Client: Which surface of the bacterial REDY-like protein HapK does this 72-residue minibinder cover?

The target sequence is: MPKFKMLVLSNAVDARDEEFNRWYDEVHLRDVFRVPGVTGAERYRMRSGKGWKYLAIYELECDDPAAVERELMARAGTDAMQMTDAFDMQSFYMGSAELITPFRAA

The starting binder is: KKKKKKKRKKRKAIKRKLITALFRQYLRENGLYDNISLEEAKEVAKELHKYFPDYFSEEEILDILLEALKNQ

Folding the sequences together gives this model.
Amino acid sequence: MPKFKMLVLSNAVDARDEEFNRWYDEVHLRDVFRVPGVTGAERYRMRSGKGWKYLAIYELECDDPAAVERELMARAGTDAMQMTDAFDMQSFYMGSAELITPFRAA
Amino acid sequence: KKKKKKKRKKRKAIKRKLITALFRQYLRENGLYDNISLEEAKEVAKELHKYFPDYFSEEEILDILLEALKNQ
């Protein structure tokens, strides 16, 4: 099964970071993990001021990452994937990347 | 019935926001901002329709995109 990463760069609505992070960690990651093809998830706080404060990296094992993205978008806002008002819907980025070179320390 | 209609209206509102956000990402990635042609906006609406086929027609999505250009 081919491997990809799906990256989500996002911001919280101003002054609502605690609510955003609680929702993300306690609710959202589980809902994303239920999407077929998602096999791992990590969240990061961005260290540089590039316009996004938070990064989620998902491990994907699937034939087509666009199908995973479509399923995620279909679930967003339904009972299967409830969204928080603390998520800034005007500034997020979502994209996927295919593994081309694995490189590990020996 | 009223609860079901309110829930669908809420879902539709979220999908509208997702369409707007994805379109703005497309504009940024392609350097198009407010100079996208109507022909290209129609093609983008067709692609976005694949993500939200149960909520909007292609023409309704195009209307959302044109509104997003007006308000950017």
């Amino acid at each position: 099964m081919p491997k990809f990463k799906m990256l989500v760069l996002s911001n919280a609505v101003d002054a609502r970071d605690e609510e955003f992070n609680r929702w993300y960690d306690e609710v959202h990651l589980r809902d994303v993990f239920r999407v077929p093809g998602v096999t791992g998830a990590e969240r990061y706080r961005m260290r540089s001021g590039k316009g996004w404060k938070y990064l989620a990296i998902y491990e994907l094992e699937c034939d087509d990452p666009a199908a995973v993205e479509r399923e995620l978008m279909a679930r967003a806002g339904t009972d299967a994937m409830q969204m928080t008002d603390a998520f800034d819907m005007q500034s997020f980025y979502m994209g996927s990347a295919e593994l081309i070179t694995p490189f590990r320390a020996a | 019935k009223k609860k079901k209609k309110k829930k669908r209206k809420k879902r539709k509102a979220i999908k509208r926001k997702l369409i707007t956000a994805l379109f703005r990402q497309y504009l940024r990635e392609n350097g198009l901002y407010d100079n996208i042609s109507l022909e290209e906006a129609k093609e983008v609406a067709k692609e976005l329709h694949k993500y939200f086929p149960d909520y909007f027609s292609e023409e309704e999505i195009l209307d959302i995109l044109l509104e997003a250009l007006k308000n950017q």

Consultant: It covers a helix carrying Arg70 and Met73, the following loop through Asp79, and a stretch from Met89 to Met94 that runs from loop into strand. All structures and outcomes here are computed by a structure prediction model rather than measured, so real binding may differ.

The binder's first helix supplies most contacts. Its Leu18 lies against target Met73, Met89 and Phe92, while Lys15 and Gln25 hydrogen-bond to the target backbone. Binder Tyr51, in the second helix, and Phe52, in the next loop, also cover Met73.

Client: What does Arg24Asn do in the binder's first helix?

Consultant: Predicted binding is essentially unchanged. Arginine only grazes target Gln90 and asparagine makes no lasting contact, so there seems little to lose. The starting design stays.

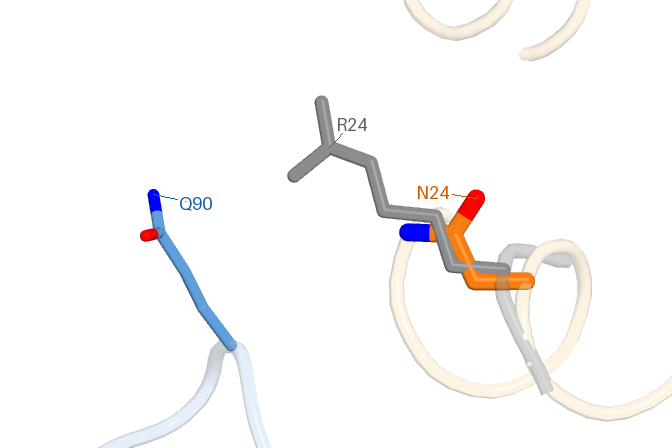
Arg24Asn beside target Gln90, with the old side chain gray, the new one orange and the target blue. Here and below, any dashes link polar atoms that lie close in one sampled model; the description keeps to bonds found in a majority of the models.

Client: And Leu18Glu?

Consultant: It is predicted to weaken binding greatly. Leucine sits among target Met73, Met89 and Phe92, whereas the glutamate design cannot be placed reliably. Burying a charge among these nonpolar side chains is probably costly.

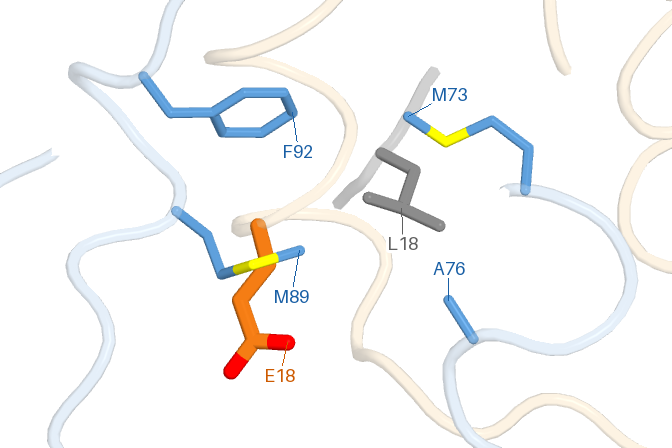
Leu18Glu laid onto the earlier design's pose, with target Met73, Ala76, Met89 and Phe92.

Client: What about Lys7Gly, Leu18Ile and Ala21Leu together?

Consultant: They are predicted to weaken binding sharply, leaving no dependable pose. Glycine cannot keep Lys7's salt bridge to target Asp79, isoleucine reshapes the central hydrophobic contact, and leucine adds bulk where Ala21 meets target Phe92. Any of these could be responsible.

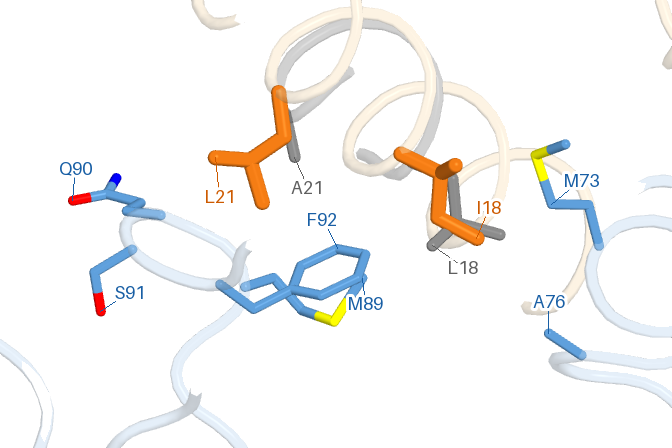
Leu18Ile and Ala21Leu near target Met73, Met89 and Phe92.

Client: How does the design with Arg11Pro, Leu18Met and Tyr51Phe fare?

Consultant: This set is predicted to weaken binding, and its placement is uncertain. Originally Arg11 touches target Thr78 and pairs with Asp79, while Tyr51 rests on target Arg70 and Met73. Proline removes a charge and may distort the helix, but its effect cannot be separated from the more flexible Met18 or the lost tyrosine hydroxyl.

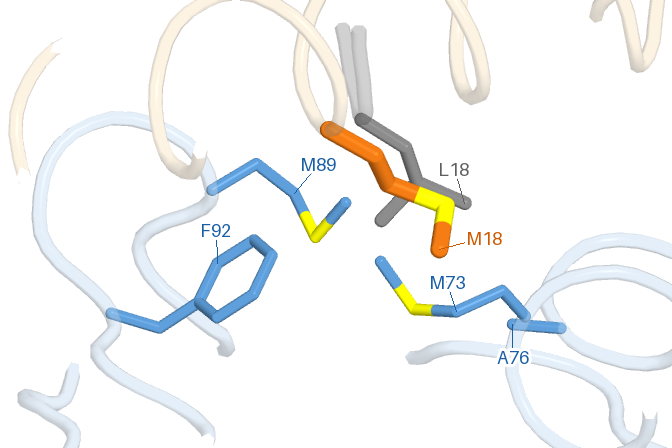
Leu18Met among target Met73, Ala76, Met89 and Phe92.

Client: What happens with Lys7Arg, Lys15Leu and Glu29Gln?

Consultant: Binding is predicted to weaken substantially, with no clear bound arrangement. Arginine keeps the charge at position 7, and Glu29 only brushes target Tyr93. That makes Lys15Leu the likeliest cause, since leucine cannot replace lysine's hydrogen bonds to the backbone of target Met73, Ala74 and Ala76, though it is not tested alone.

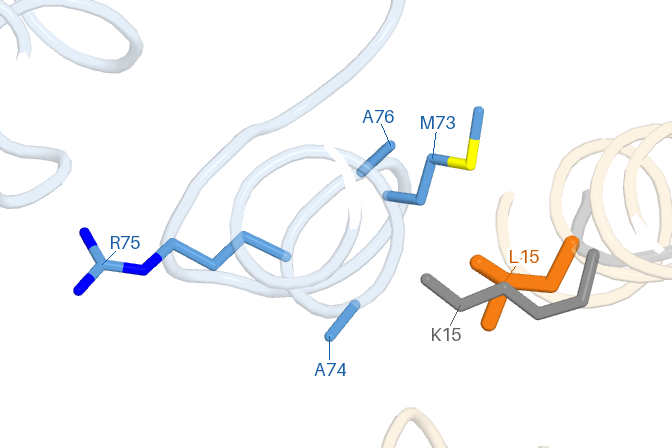
Lys15Leu beside target Met73, Ala74, Arg75 and Ala76.

Client: And Lys15Glu with Lys50Ile and Tyr51Asp?

Consultant: These are predicted to weaken binding severely, and the new contacts cannot be trusted. Backbone carbonyls at a helix end generally suit lysine's positive charge and disfavor glutamate. Aspartate also removes the ring lying on target Arg70 and Met73, while Lys50 has only a marginal contact with Arg70 to lose.

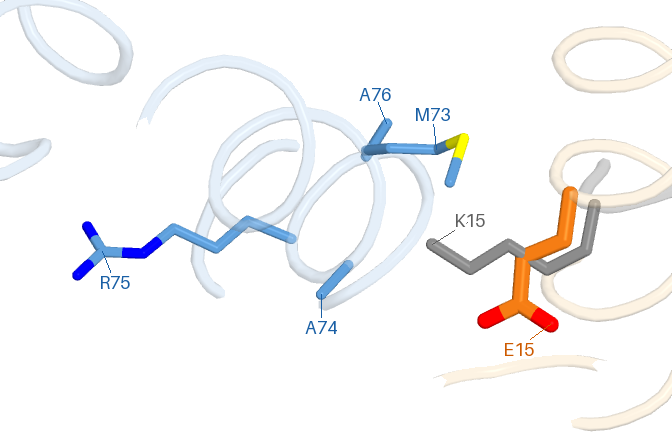
Lys15Glu next to the target segment from Met73 to Ala76.

Client: What comes of Lys7His, Leu18Val and Tyr55Ser?

Consultant: Much weaker binding is predicted, without a settled pose. Mostly neutral histidine is a poorer partner for target Asp79, and valine may fall short of the patch that leucine reaches. Binder Tyr55, in a loop, only skims target Thr78, though it could matter to the binder's fold.

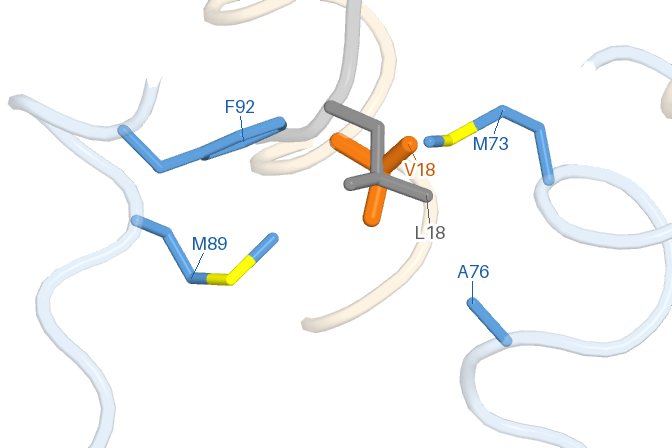
Leu18Val with target Met73, Ala76, Met89 and Phe92.

Client: How about reversing a charge with Lys17Glu?

Consultant: That is predicted to leave binding about the same, and it is not carried forward. Both side chains lie against target Met89, which suggests that the contact uses their carbon stems and cares little about charge.

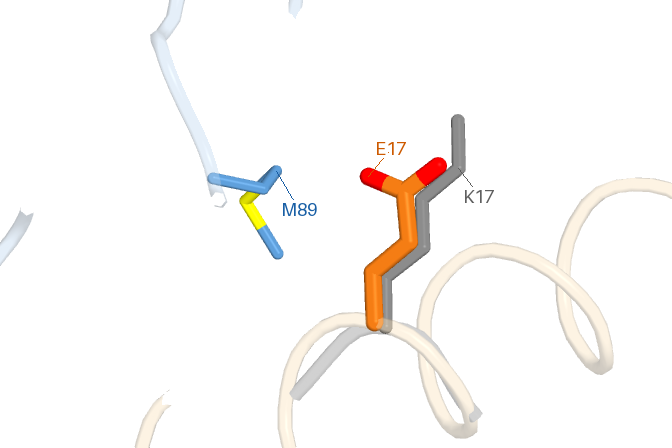
Lys17Glu alongside target Met89.

Client: What do Leu18Gln, Ala21Val and Tyr51Arg do?

Consultant: Together they are predicted to weaken binding markedly, and the binder finds no reliable position. Glutamine brings polarity to the hydrophobic patch, valine may crowd target Phe92, and arginine replaces a ring with a positive charge near target Arg70. Their separate shares are unknown.

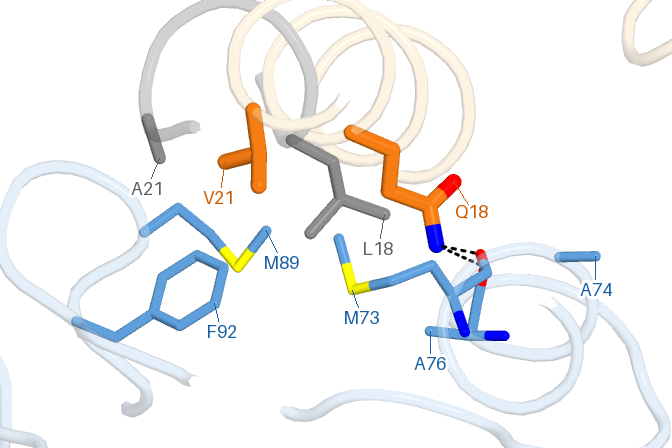
Leu18Gln and Ala21Val near target Met73, Met89 and Phe92.

Client: And Leu18Thr alone?

Consultant: It is predicted to weaken binding greatly, with no convincing pose. Threonine is shorter, more polar and less suited to a helix than leucine, so it probably cannot span target Met73, Met89 and Phe92. The starting binder remains the best design so far.

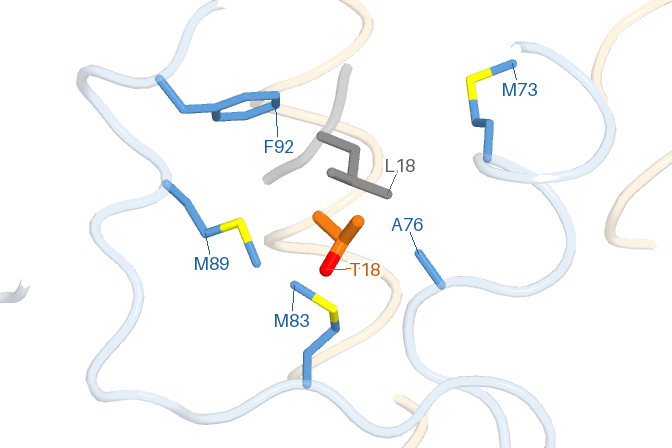
Leu18Thr among target Met73, Met83, Met89 and Phe92.

Client: What does Ala21Gly do?

Consultant: This substitution is predicted to strengthen binding greatly. Alanine presses on target Phe92, whereas glycine hardly meets it or Met89. Binder Leu22 now reaches Phe92, Arg24 hydrogen-bonds to target Gln90, and Arg28 bonds to the Phe92 backbone, although Arg11 loses its salt bridge to target Asp79. Removing the methyl group plausibly lets the helix settle closer. This becomes the best design so far, and Gly21 is carried forward.

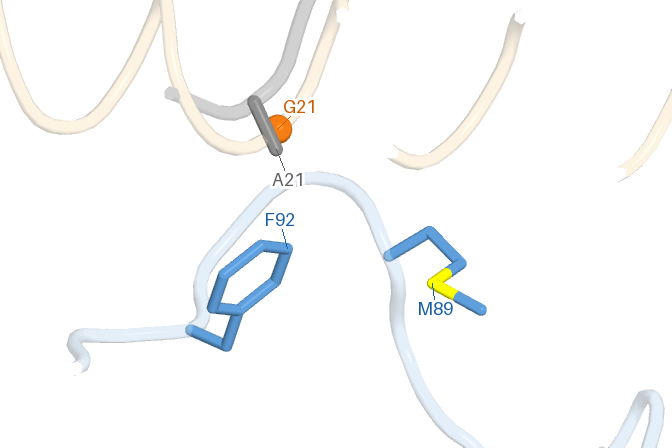
Ala21Gly opposite target Met89 and Phe92.

Client: On that background, what about Ile14Arg?

Consultant: A large weakening of binding is predicted. Either residue lies on target Gly77, but binder Leu18 loses contact with target Met89 while Glu29 gains contact with target Tyr93. The long, charged side chain may shift the helix, though these changes only partly explain so large an effect.

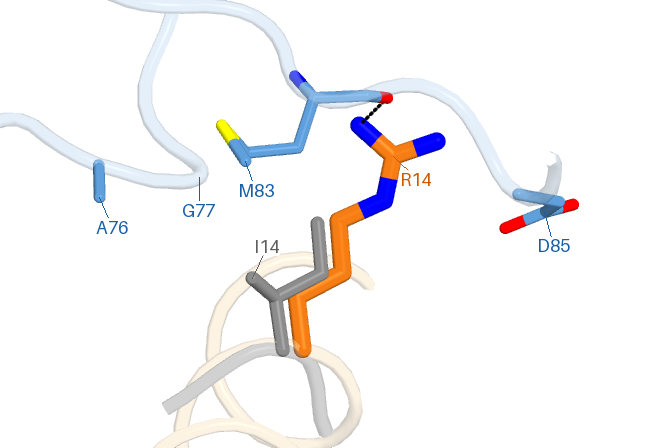
Ile14Arg near target Ala76, Gly77, Met83 and Asp85.

Client: How do Lys15Met, Arg24Gln and Phe52Tyr fare?

Consultant: They are predicted to weaken binding sharply. Met15 loses lysine's backbone hydrogen bonds and holds no steady contact, and Gln24 gives up the bond to target Gln90. Tyr52 still covers target Met73 and adds a bond to its backbone, apparently too little to compensate.

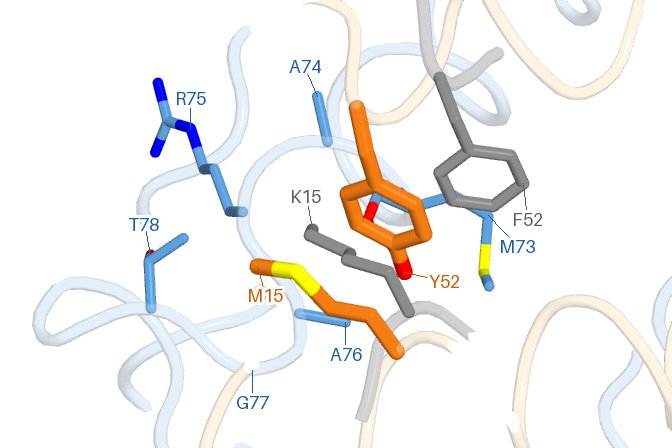
Lys15Met and Phe52Tyr beside the target segment from Met73 to Thr78.

Client: And Ile14Asn, Leu22Glu and Phe52Leu?

Consultant: Binding is predicted to weaken heavily, and the pose is unresolved. The original residues rest on target Gly77, Phe92 and Met73, respectively. Making the first two polar and shrinking the third probably strips away hydrophobic cover.

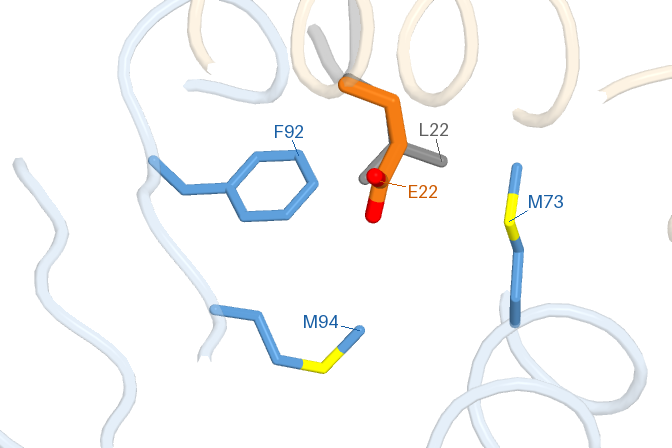
Leu22Glu near target Met73, Phe92 and Met94.

Client: What about Arg24Asn, Gln25Arg and Phe52Leu?

Consultant: This design is predicted to weaken binding greatly and has no trustworthy placement. Gln25 lies on target Tyr93 and bonds to the Met94 backbone, a fit that longer arginine may not reproduce. Arg24's bond to target Gln90 and Phe52's contact with target Met73 are also at stake.

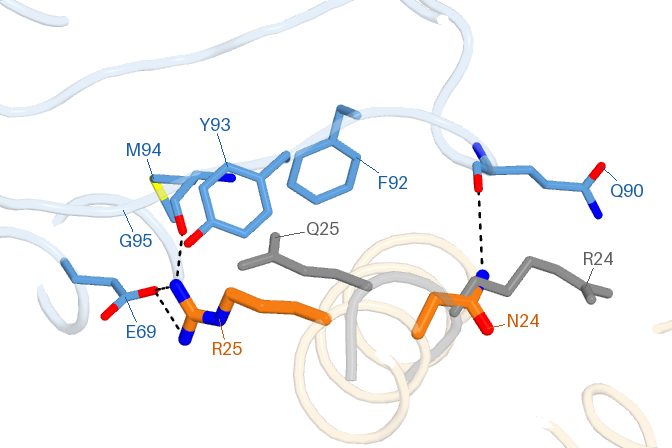
Gln25Arg and Arg24Asn with target Gln90, Phe92, Tyr93 and Met94.

Client: What follows from Arg24Glu, Glu29Asp and Phe52Leu?

Consultant: The prediction is much weaker binding. Glu24 loses the hydrogen bond to target Gln90, Leu52 scarcely reaches target Met73, and position 29 stays at the fringe of target Tyr93. Binder Arg11 regains its salt bridge to target Asp79, but the losses seem to outweigh it.

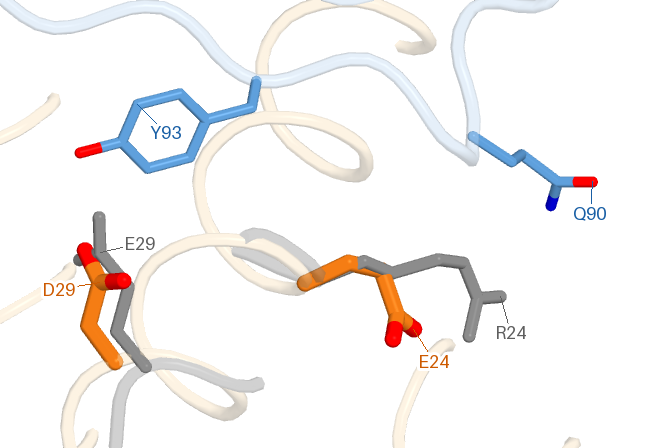
Arg24Glu and Glu29Asp beside target Gln90 and Tyr93.

Client: And Leu18Phe, Gln25Thr and Phe52Tyr?

Consultant: They are predicted to weaken binding substantially. Phe18 leaves target Met73 and lies on Leu72, Ala76, Met89 and Phe92. Thr25 bonds to the target backbone at Phe92 instead of Met94, and Tyr52 adds contact with target Arg70. Elsewhere, binder Arg11, Ile19 and Leu22 gain contacts while Lys7, Ile14 and Arg28 lose them, suggesting a rearranged interface that fits less well.

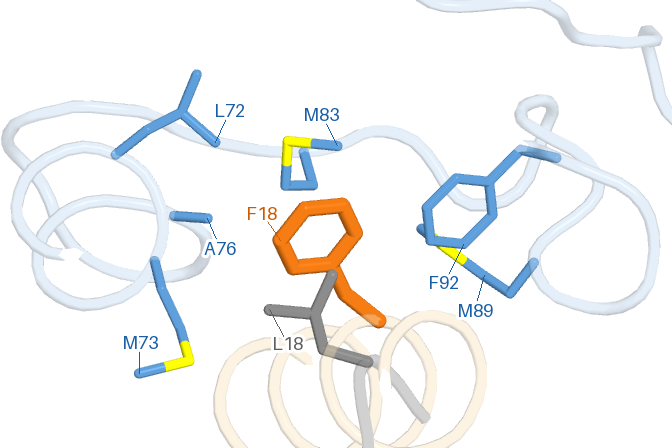
Leu18Phe among target Leu72, Met73, Ala76, Met89 and Phe92.

Client: What does Gln25Ile do by itself?

Consultant: It is predicted to weaken binding. Isoleucine touches target Phe92, Tyr93 and Met94, but its side chain cannot bond to the Met94 backbone. Binder Leu22 and Arg28 also lose their hold on Phe92, though Glu29 gains a bond to Tyr93. Glutamine's amide probably helps align the helix with this strand.

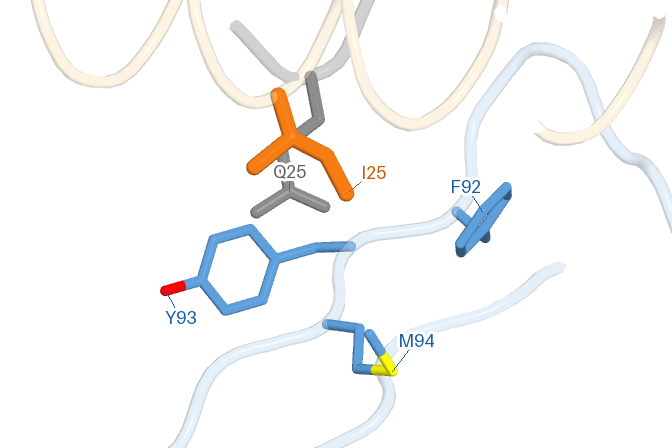
Gln25Ile against target Phe92, Tyr93 and Met94.

Client: How about Arg11Glu, Leu22Phe and Arg24Asn?

Consultant: This combination is predicted to strengthen binding, and all three substitutions are kept. Where Leu22 touches only target Phe92, the larger ring also reaches Met73 and Met94. Asn24 keeps a hydrogen bond to target Gln90 and adds one to its backbone, while Glu11 stays on target Thr78 but leaves Gly77. Broader hydrophobic cover and the added bond are plausible reasons, though neither is isolated.

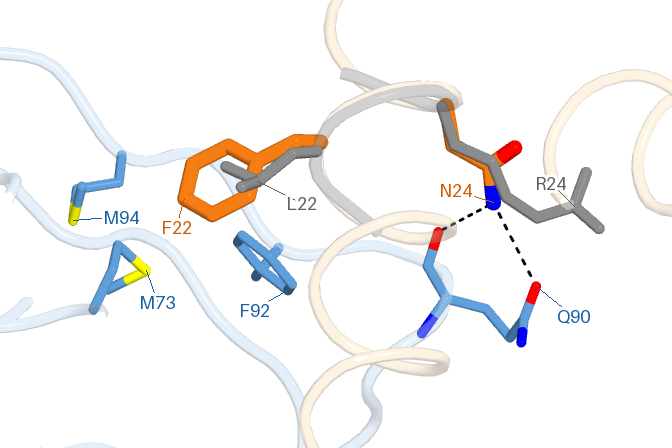
Leu22Phe and Arg24Asn with target Met73, Gln90, Phe92 and Met94.

Client: Which design is best overall?

Consultant: The one carrying Arg11Glu, Ala21Gly, Leu22Phe and Arg24Asn. It is predicted to bind far more strongly than the start, with a confidently modelled interface.

Its sequence is: KKKKKKKRKKEKAIKRKLITGFFNQYLRENGLYDNISLEEAKEVAKELHKYFPDYFSEEEILDILLEALKNQ

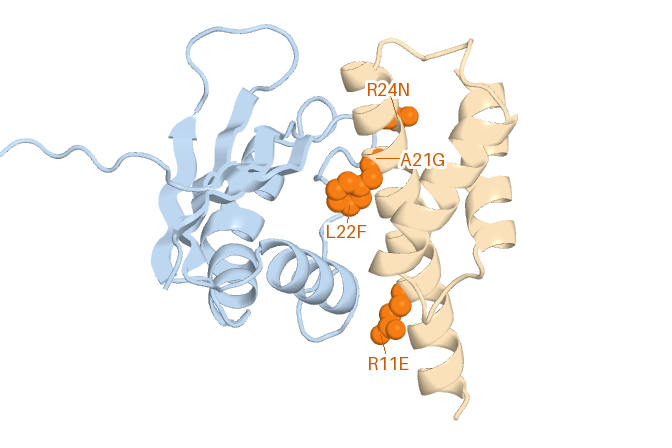
The whole final complex, with the target pale blue, the binder pale orange and the side chains that differ from the start as orange spheres.

Client: So what does this target want from a binder?

Consultant: The predictions favor hydrophobic cover over target Met73, Met89, Phe92 and Met94, supplied by binder Leu18 and Phe22, with aromatic Tyr51 and Phe52 alongside. They favor glycine at binder position 21, next to target Phe92, and isoleucine over arginine at 14.

Around that core, they favor side chains that hydrogen-bond to the target backbone: Lys15 at the end of the target helix, and Asn24, Gln25 and Arg28 along target Gln90 to Met94. Charge appears less important at binder positions 11 and 17.

They argue against polar or charged residues at 18 and against losing the amide at 25. Replacing Lys15, enlarging position 21 and shrinking Phe52 also look best avoided, although that evidence comes only from combined substitutions.